# Side-chain replacements in an antibody Fv modelled against a Toprim domain protein

The target was a Toprim domain-containing protein from Bacillales, possibly a single domain of it. Its site combined glutamate-rich loop and strand segments with a helical surface bearing aromatic, aliphatic and charged residues.

Target sequence: MEFRRVLIVEGASDRQRLQKVLAEQVEIICTNGTVSPYRIEEMLMPYEDCELFVFFDADESGEKIRTLFKRAYPEAIHLYTERVYKQVETTPYRVLASILLAENFEIHPEFLL

Starting Fv: VH: QVQLQESGPGLVKPSETLSLTCTVSGFLVSRSRLHWVRQAPGKGLEWLGVIGRRGRTNYNTPFTSRLTISVDTSKNQFSLKLSSVTAADTAVYYCARVRLSYIVHWGQGTLVTVSS VL: EIVLTQSPDFQSVTPKEKVTITCRASQSVLFLLHWYQQKPDQSPKLLIKHIKTLESGIPSRFSGSGSGTDFTLTINSLEAEDAATYYCQQSESGTLTFGQGTKLEIK

A model of the two together, with the target as the first chain:
């Protein structure tokens, strides 16, 4: 049986940065600053059978959304950038590649060097 | 067409292990959050526990020492074992599929009587 | 842990009347409060999700409302087929909690 996996990020620039690193088609959903649990659940309904990975910024905004996911969707897998990079968008490609590879995402080889 | 069906012995002796299987069709157990809920005769619904997509379980506190929920992906089934049963465990047992936060599909339920 | 307390436990009602059932949470819940209907000798079925959204196929005489810790299920013109037990439910950190149930019977 095959699993579909979905990445959830804060914004379109985060999605674009991850898309450059990923060597597979992965659905990437943006919350776009939404902290409404109702709207997040509506957004996730098409992906209920998917494995959810959340990758939010290492800041106050990102931690609010993570807390919501931990309470509402405790099986979601949390990916973290380091505090020094602050945002997914500003995380070096090689660091993003390492984080994603640890969860067995397919990564373009040029980002592993 | 989604279906869940509980099966197992309708009668279990005190101190023994209650064992039930939920057979599902129309979705994959490997992609679902699967719950057990029970209802003692004339009583309300009682949540027992959940098994998630990666096999992680979470059990209602009174049952943590007696309850095991497991998955057989090759048969598209999941199961419940409740050890050391007493008459208080007599109930209708439901398997259930949760869609994010609410139960969207319930099994038909199976009555298990603990005699004595 | 969150406790859901429904009121009343039991109500005998006349067809065509408006019926109100309440569910009170011991702590504020997320928008994740739902209602189920269970007819005698049947499995429960989802009635209302997310406080107020009717599940597909549920008659418009049913409605839900509420905020904070106080939630209400309303049947605006009771039908005989609505004789059932009603449960509220919430989800928190991977656990489910049900109210104790409200049984409606037809006079």
């Amino acid at each position: 049986m095959e699993f579909r996996r979905v990445l959830i990020v804060e914004g379109a620039s985060d999605r674009q940065r991850l898309q450059k690193v990923l060597a597979e088609q992965v659905e990437i959903i943006c919350t776009n600053g939404t902290v409404s649990p109702y709207r997040i659940e509506e957004m996730l309904m098409p992906y209920e059978d998917c494995e959810l990975f959340v990758f939010f910024d290492a800041d106050e905004s990102g931690e609010k959304i993570r807390t919501l996911f931990k309470r509402a969707y405790p099986e979601a897998i949390h990916l973290y950038t380091e505090r020094v990079y602050k945002q997914v968008e500003t995380t070096p490609y090689r660091v993003l590649a390492s984080i994603l590879l640890a969860e067995n995402f397919e990564i373009h080889p040029e980002f592993l060097l | 067409q989604v279906q869940l069906q509980e099966s197992g012995p309708g009668l279990v002796k005190p101190s023994e292990t209650l064992s039930l299987t939920c057979t599902v069709s129309g979705f994959l157990v490997s992609r679902s959050r699967l719950h057990w809920v029970r209802q003692a005769p004339g009583k309300g619904l009682e949540w027992l526990g959940v098994i998630g997509r990666r096999g992680r379980t979470n059990y209602n506190t009174p049952f943590t020492s007696r309850l095991t929920i497991s998955v057989d992906t090759s048969k598209n089934q999941f199961s419940l074992k409740l050890s050391s049963v007493t008459a208080a465990d007599t109930a209708v047992y439901y398997c259930a599929r949760v869609r994010l936060s609410y139960i969207v599909h319930w099994g038909q339920g199976t009555l298990v009587t603990v005699s004595s | 842990e969150i406790v859901l307390t429904q009121s009343p436990d039991f109500q005998s009602v006349t067809p065509k009347e408006k019926v109100t059932i309440t569910c009170r949470a011991s702590q504020s819940v997320l928008f994740l409060l739902h209602w189920y209907q269970q007819k005698p000798d049947q499995s429960p079925k989802l009635l209302i999700k997310h406080i107020k959204t009717l599940e597909s196929g549920i008659p418009s005489r049913f409605s839900g409302s509420g905020s904070g810790t106080d939630f209400t299920l309303t049947i605006n013109s009771l039908e005989a087929e609505d004789a059932a037990t009603y449960y509220c439910q919430q989800s928190e950190s991977g656990t489910l909690t049900f109210g104790q149930g409200t049984k409606l019977e037809i006079k």

Binder residues are marked HC (heavy chain) or LC (light chain), and unmarked residues belong to the target. Numbering is sequential along each chain. All structures and binding outcomes were computed rather than measured.

Initially, HC arginines faced Glu48, Asp49, Glu51 and Glu75, HC Leu100 lay against the helical surface, and the LC covered Pro37, Tyr38, Arg71 and Ala72. Each design was made from the running best and compared with it.

## The interface rim and helical surface

Against the target, the HC S30D variant was predicted to perform on par with the running best. The CDR-H1 serine had only grazed Phe3, and the aspartate made no lasting contact, consistent with a peripheral position. The starting design was retained.

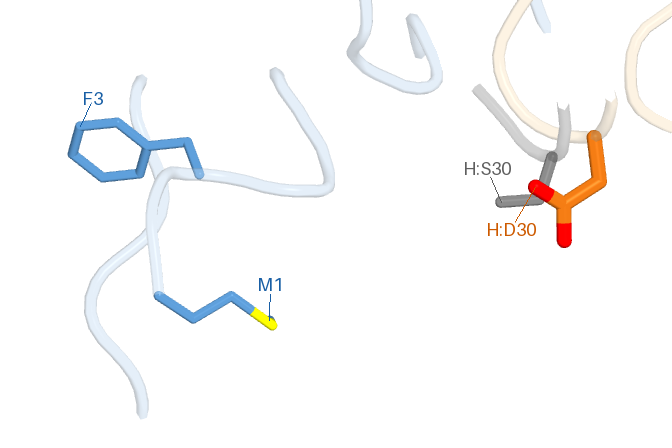
HC S30D near Met1 and Phe3, with the old side chain gray, the new one orange and target residues blue. Throughout, dashed lines are the polar contacts of just the one model drawn; the text follows the consensus of the predictions, so the two can differ.

Versus the running best, HC S101T with LC L96W was predicted to bind far worse. HC Ser101 in CDR-H3 had hydrogen-bonded to Glu41, whereas LC Leu96 in CDR-L3 had no persistent partner. The variant could not be placed reliably on the target, so contacts could not explain the loss.

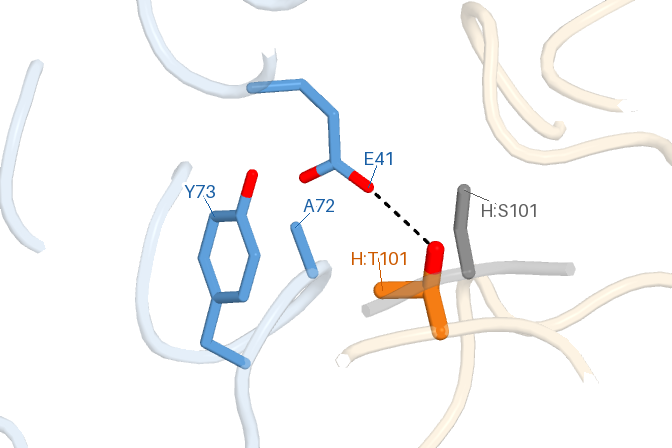
HC S101T with target Glu41, Ala72 and Tyr73.

LC L30W/S93G was expected to raise affinity greatly, and became the running best. In CDR-L1, tryptophan kept the leucine's contact with Arg71 and also reached Leu68, plausibly through its broader ring surface. In CDR-L3, glycine preserved the main-chain hydrogen bond to Arg71. LC His50 and LC Lys52 gained contacts with Tyr38, while some hydrogen bonding to Glu41 disappeared. This design did not separate the two replacements' contributions.

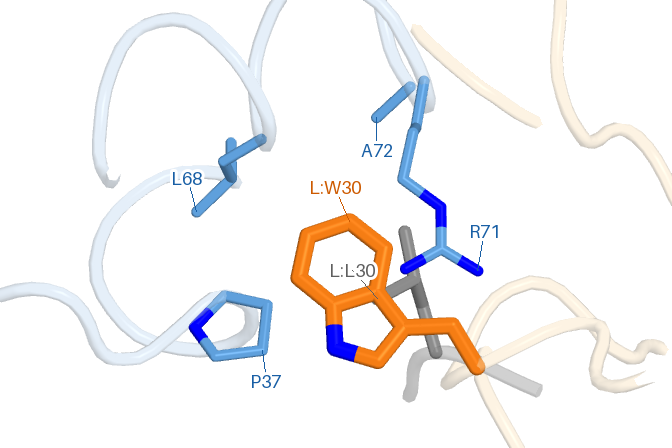
LC L30W with target Pro37, Leu68, Arg71 and Ala72.

## The acidic loops and adjoining hydrophobic patch

HC R53K with LC S91K was a predicted loss for binding. In CDR-H2, lysine bonded to the backbone of Glu48 and Cys50 but gave up the arginine's salt bridge and backbone hydrogen bond to Glu75. The CDR-L3 lysine merely brushed Ala72 and Glu75, as the serine had Arg71. HC Arg31 also lost contacts, and either replacement could have been responsible.

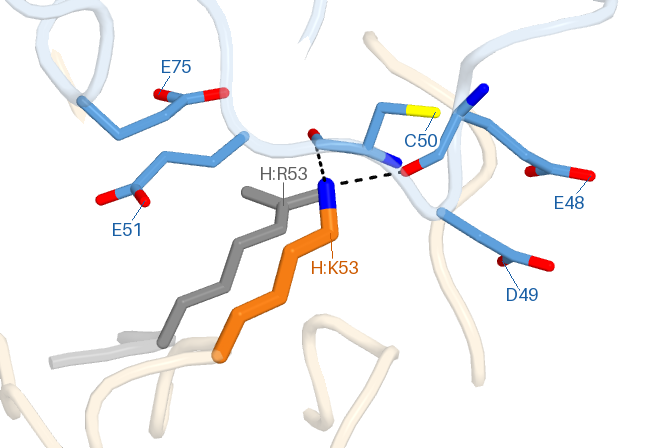
HC R53K with target Glu48, Asp49, Cys50, Glu51 and Glu75.

The HC L100Y variant was modelled to associate less readily than the running best. The CDR-H3 leucine had nestled among Glu41, Leu44, Met45, Glu48 and Tyr73. Tyrosine added hydrogen bonds to the backbone of Leu44, Tyr47 and Glu48 but left Glu41 and Met45, and HC Arg97 lost its salt bridge to Glu48. The new bonds apparently did not offset the altered fit.

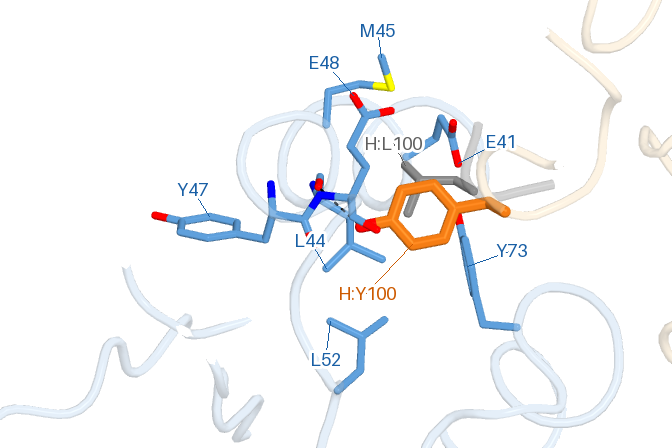
HC L100Y amid target residues including Leu44, Met45, Tyr47, Glu48 and Tyr73.

The sequence containing HC R99A was computed to bind more loosely. This CDR-H3 arginine had rested against Met45 and paired with Glu48, offering both a long aliphatic stem and a positive charge. Alanine still touched Glu48 but supplied neither feature, which probably accounted for the decline.

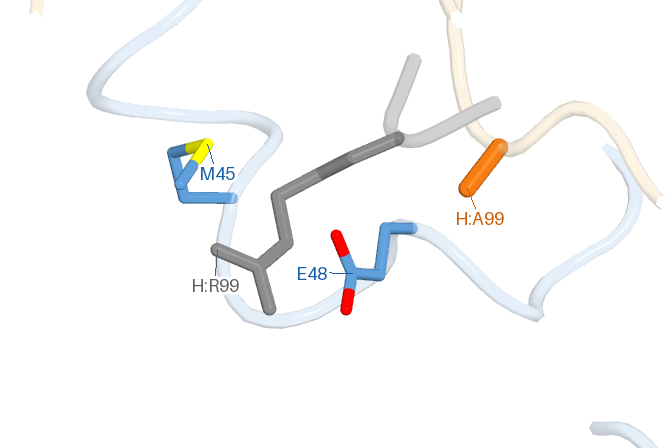
HC R99A with target Met45 and Glu48.

The HC R53P/S101T variant was predicted to perform far worse than the running best. Proline, which lacks both a charge and a backbone NH, gave up the CDR-H2 arginine's bonds to Glu48 and Glu75. The CDR-H3 threonine touched Tyr73 instead of bonding to Glu41. Both changes removed polar contacts, and their shares of the loss were unresolved.

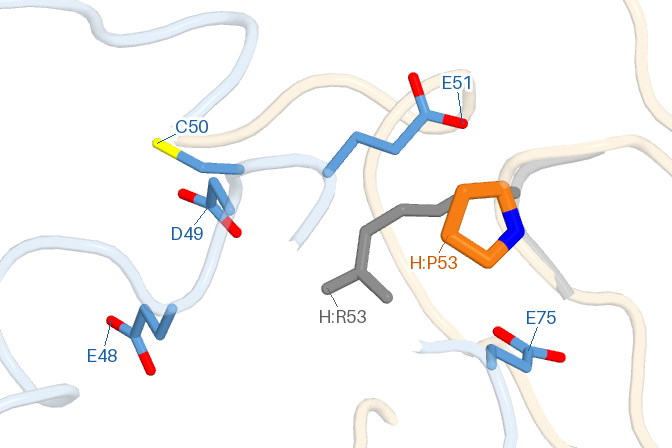
HC R53P with target Glu48, Asp49, Cys50, Glu51 and Glu75.

Relative to the running best, HC L100H with LC H50Y was modelled to bind much worse. The more polar histidine in CDR-H3 retained Glu48 and Tyr73 but lost Glu41, Leu44 and Met45. In CDR-L2, tyrosine stayed against Glu41 but no longer engaged Tyr38. Both chains thus seemed to loosen their hold on the helical surface.

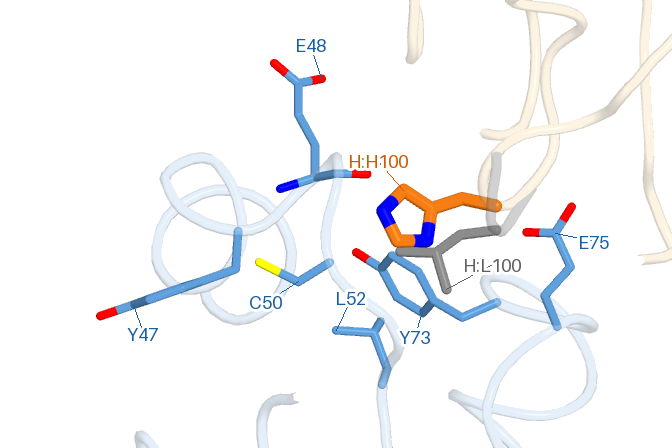
HC L100H near target Glu48, Tyr73 and Glu75, with the old binder overlaid on the new pose.

## Around target Arg71 and Tyr73

LC E92V was expected to raise affinity, and was carried forward alongside LC L30W/S93G. The CDR-L3 glutamate had formed a salt bridge with Arg71, whereas valine simply lay against that residue. LC Leu32 gained contact with Arg71, and HC Ser101 with Ala72 and Tyr73, although LC Trp30 left Leu68 and LC Phe31 left Tyr38. Nonpolar contact may have been worth more here than an ion pair, which carries a desolvation cost.

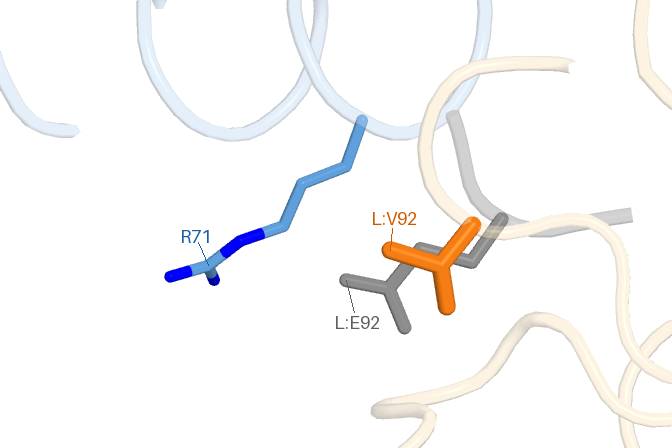
LC E92V with target Arg71.

HC S101T alone amounted to a predicted loss for binding. Like serine, threonine at this CDR-H3 position bonded to Glu41 and touched Ala72 and Tyr73. Elsewhere, LC Leu32 lost Arg71 and LC Trp30 regained Leu68. These contacts did not clearly explain the cost of the extra methyl group.

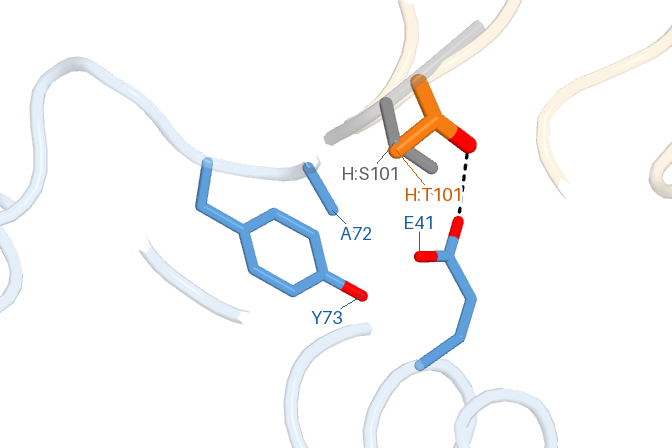
HC S101T with target Glu41, Ala72 and Tyr73.

## Around target Glu48, Glu51 and Glu75

The HC R99G variant was computed to associate far less readily than the running best. Like alanine, glycine forfeited the Glu48 salt bridge and the Met45 contact. HC Ser101 also lost its contacts with Glu41, Ala72 and Tyr73, suggesting that added flexibility unsettled the neighbouring stretch of CDR-H3.

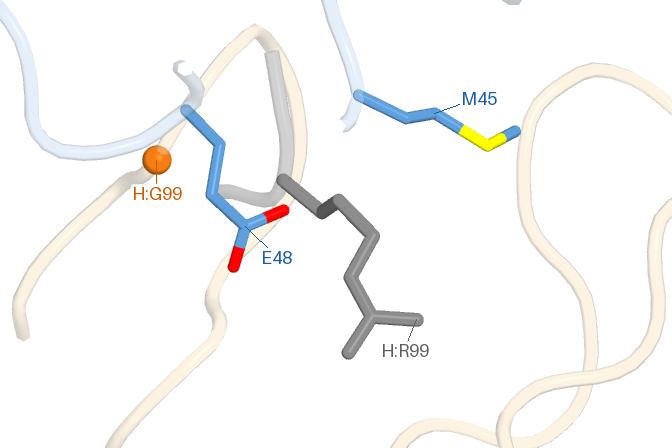
HC R99G with target Met45 and Glu48.

The sequence containing HC V98R was predicted to bind more loosely. The CDR-H3 valine had made no sustained target contact, and arginine formed a new salt bridge with Glu75. However, HC Arg53 lost its hydrogen bonds to Glu48 and Glu75, and HC Arg99 left Met45. The added arginine appeared to disrupt an existing network.

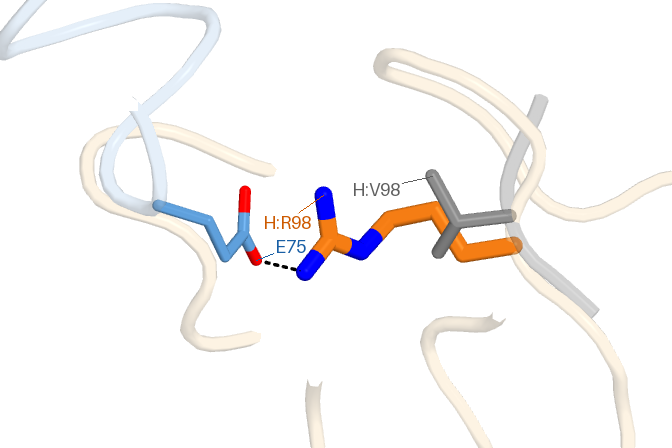
HC V98R with target Glu75.

Against the target, the HC S32A variant was modelled to perform worse than the running best. Neither side chain at this CDR-H1 position engaged the target consistently. HC Ser101 lost its bond to Glu41, so an indirect effect was possible, but the cause remained unclear.

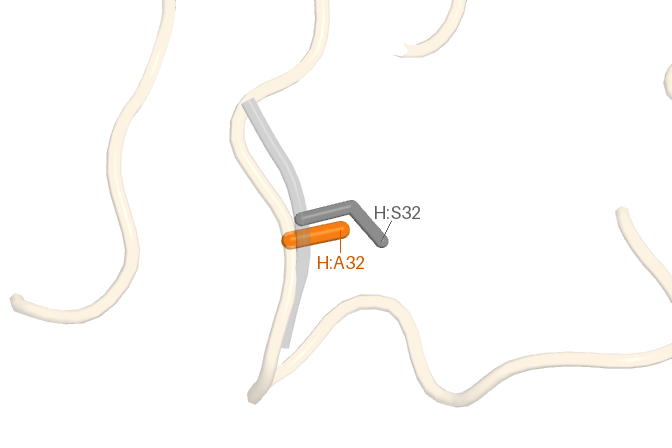
HC S32A, with no target residue near enough to be drawn.

Versus the running best, HC R54K was predicted to bind far worse. Lysine preserved the CDR-H2 salt bridge with Glu51 but not the contact with Ile77. Charge alone seemed insufficient, perhaps because arginine's longer reach and flat guanidinium group served both strand residues at once.

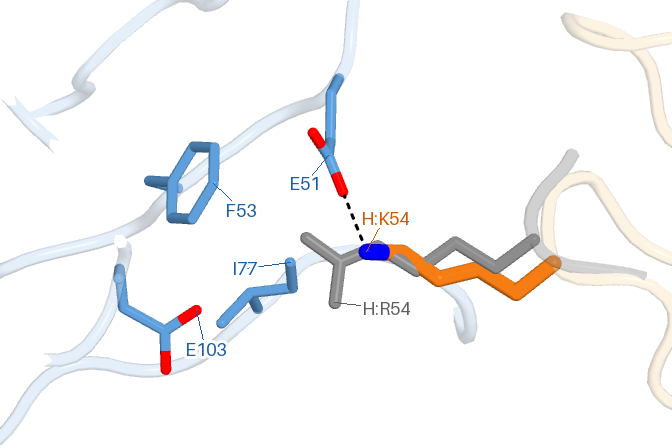
HC R54K with target Glu51, Phe53, Ile77 and Glu103.

HC R33L was expected to lower affinity sharply. Leucine touched Pro74 and Glu75 but could not reproduce the CDR-H1 arginine's salt bridge to Glu75. The binder shifted on the target, and HC Arg53 lost its bonds to Glu48 and Glu75. Although new contacts formed elsewhere, the original ion pair probably helped to set a more favourable orientation.

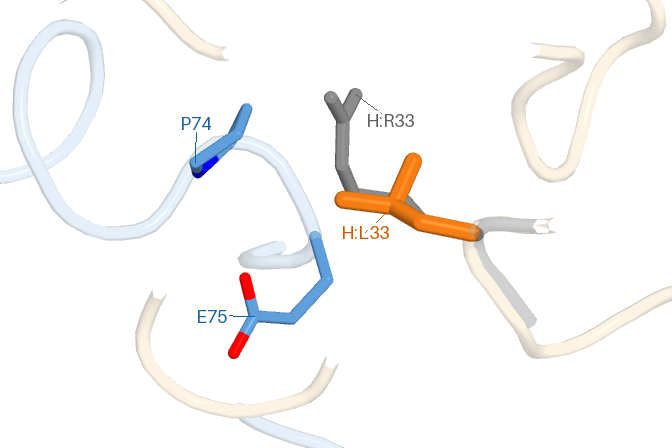
HC R33L near target Pro74 and Glu75, with the old binder overlaid on the new pose.

## Small residues in CDR-L3 and CDR-H1

LC G93S, a return to the starting residue, was a computed loss for binding. The CDR-L3 main-chain bond to Arg71 persisted, but LC Val92 lost Arg71 and LC Phe31 lost Ala72, while LC Trp30 gained Thr67 and Leu68. This isolated a contribution from glycine in this background, possibly because it let the loop settle closer to the target.

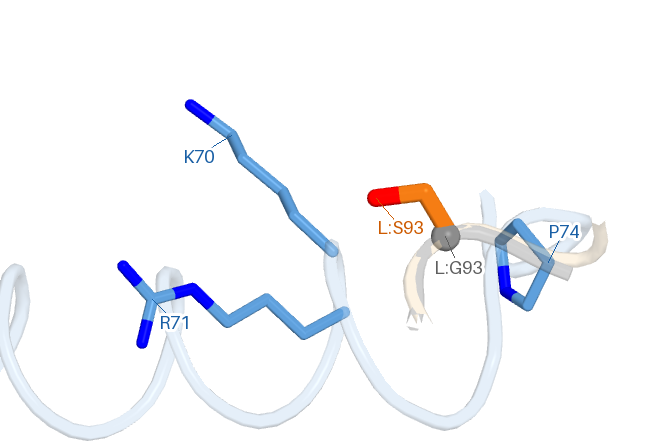
LC G93S with target Lys70, Arg71 and Pro74.

The HC S30G/S32A variant was predicted to associate less readily than the running best. Neither CDR-H1 serine had a stable target partner; glycine only skimmed Met1 and Phe3, and alanine stayed out of contact. HC Ser101 lost Glu41 and Tyr73, and LC Val92 lost Arg71. Because HC S32A had been unfavourable alone, the glycine need not have contributed.

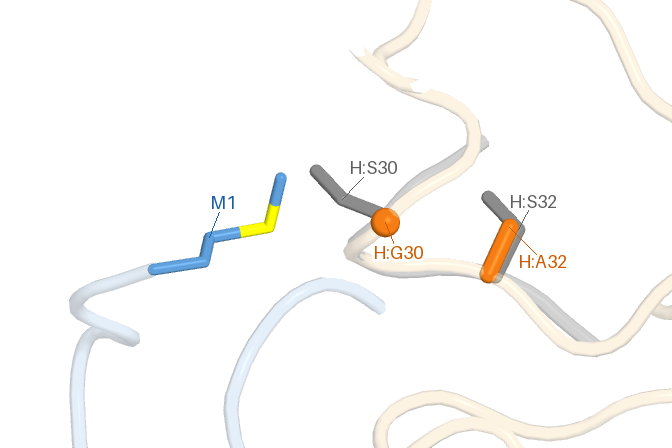
HC S30G/S32A with target Met1.

## The complete interface

The best design overall carried LC L30W/E92V/S93G with an unchanged HC. It was predicted to bind far better than the starting Fv, and its interface was modelled with confidence.

Final Fv: VH: QVQLQESGPGLVKPSETLSLTCTVSGFLVSRSRLHWVRQAPGKGLEWLGVIGRRGRTNYNTPFTSRLTISVDTSKNQFSLKLSSVTAADTAVYYCARVRLSYIVHWGQGTLVTVSS VL: EIVLTQSPDFQSVTPKEKVTITCRASQSVWFLLHWYQQKPDQSPKLLIKHIKTLESGIPSRFSGSGSGTDFTLTINSLEAEDAATYYCQQSVGGTLTFGQGTKLEIK

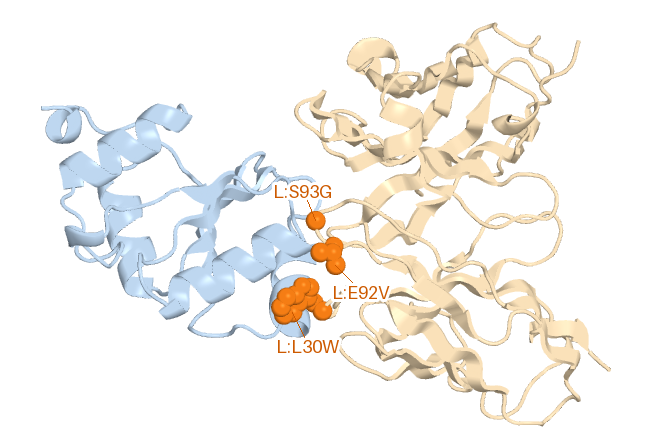
The final complex, with the target pale blue, the binder pale orange and side chains differing from the start as orange spheres.

At the acidic surface, the predictions favoured keeping the arginines: HC Arg33 at Glu75, HC Arg54 across Glu51 and Ile77, and HC Arg99 across Met45 and Glu48. HC Arg53 also appeared useful, although it was replaced only in paired designs, while HC Arg31 and HC Arg97 formed salt bridges but went untested. At the helical surface, the predictions preferred aliphatic HC Leu100 and small, polar HC Ser101. Around Arg71 they favoured nonpolar LC Val92 and flexible LC Gly93, together with aromatic LC Trp30, whose own contribution was never isolated.

The predictions argued against shortening the tested arginines, even to lysine, placing polar rings at HC position 100, adding arginine at HC position 98, and making the seemingly mild replacements HC S32A and HC S101T. Overall, they favoured side chains that combined suitable chemistry with close fit, since an extra salt bridge or hydrogen bond did not by itself improve predicted binding.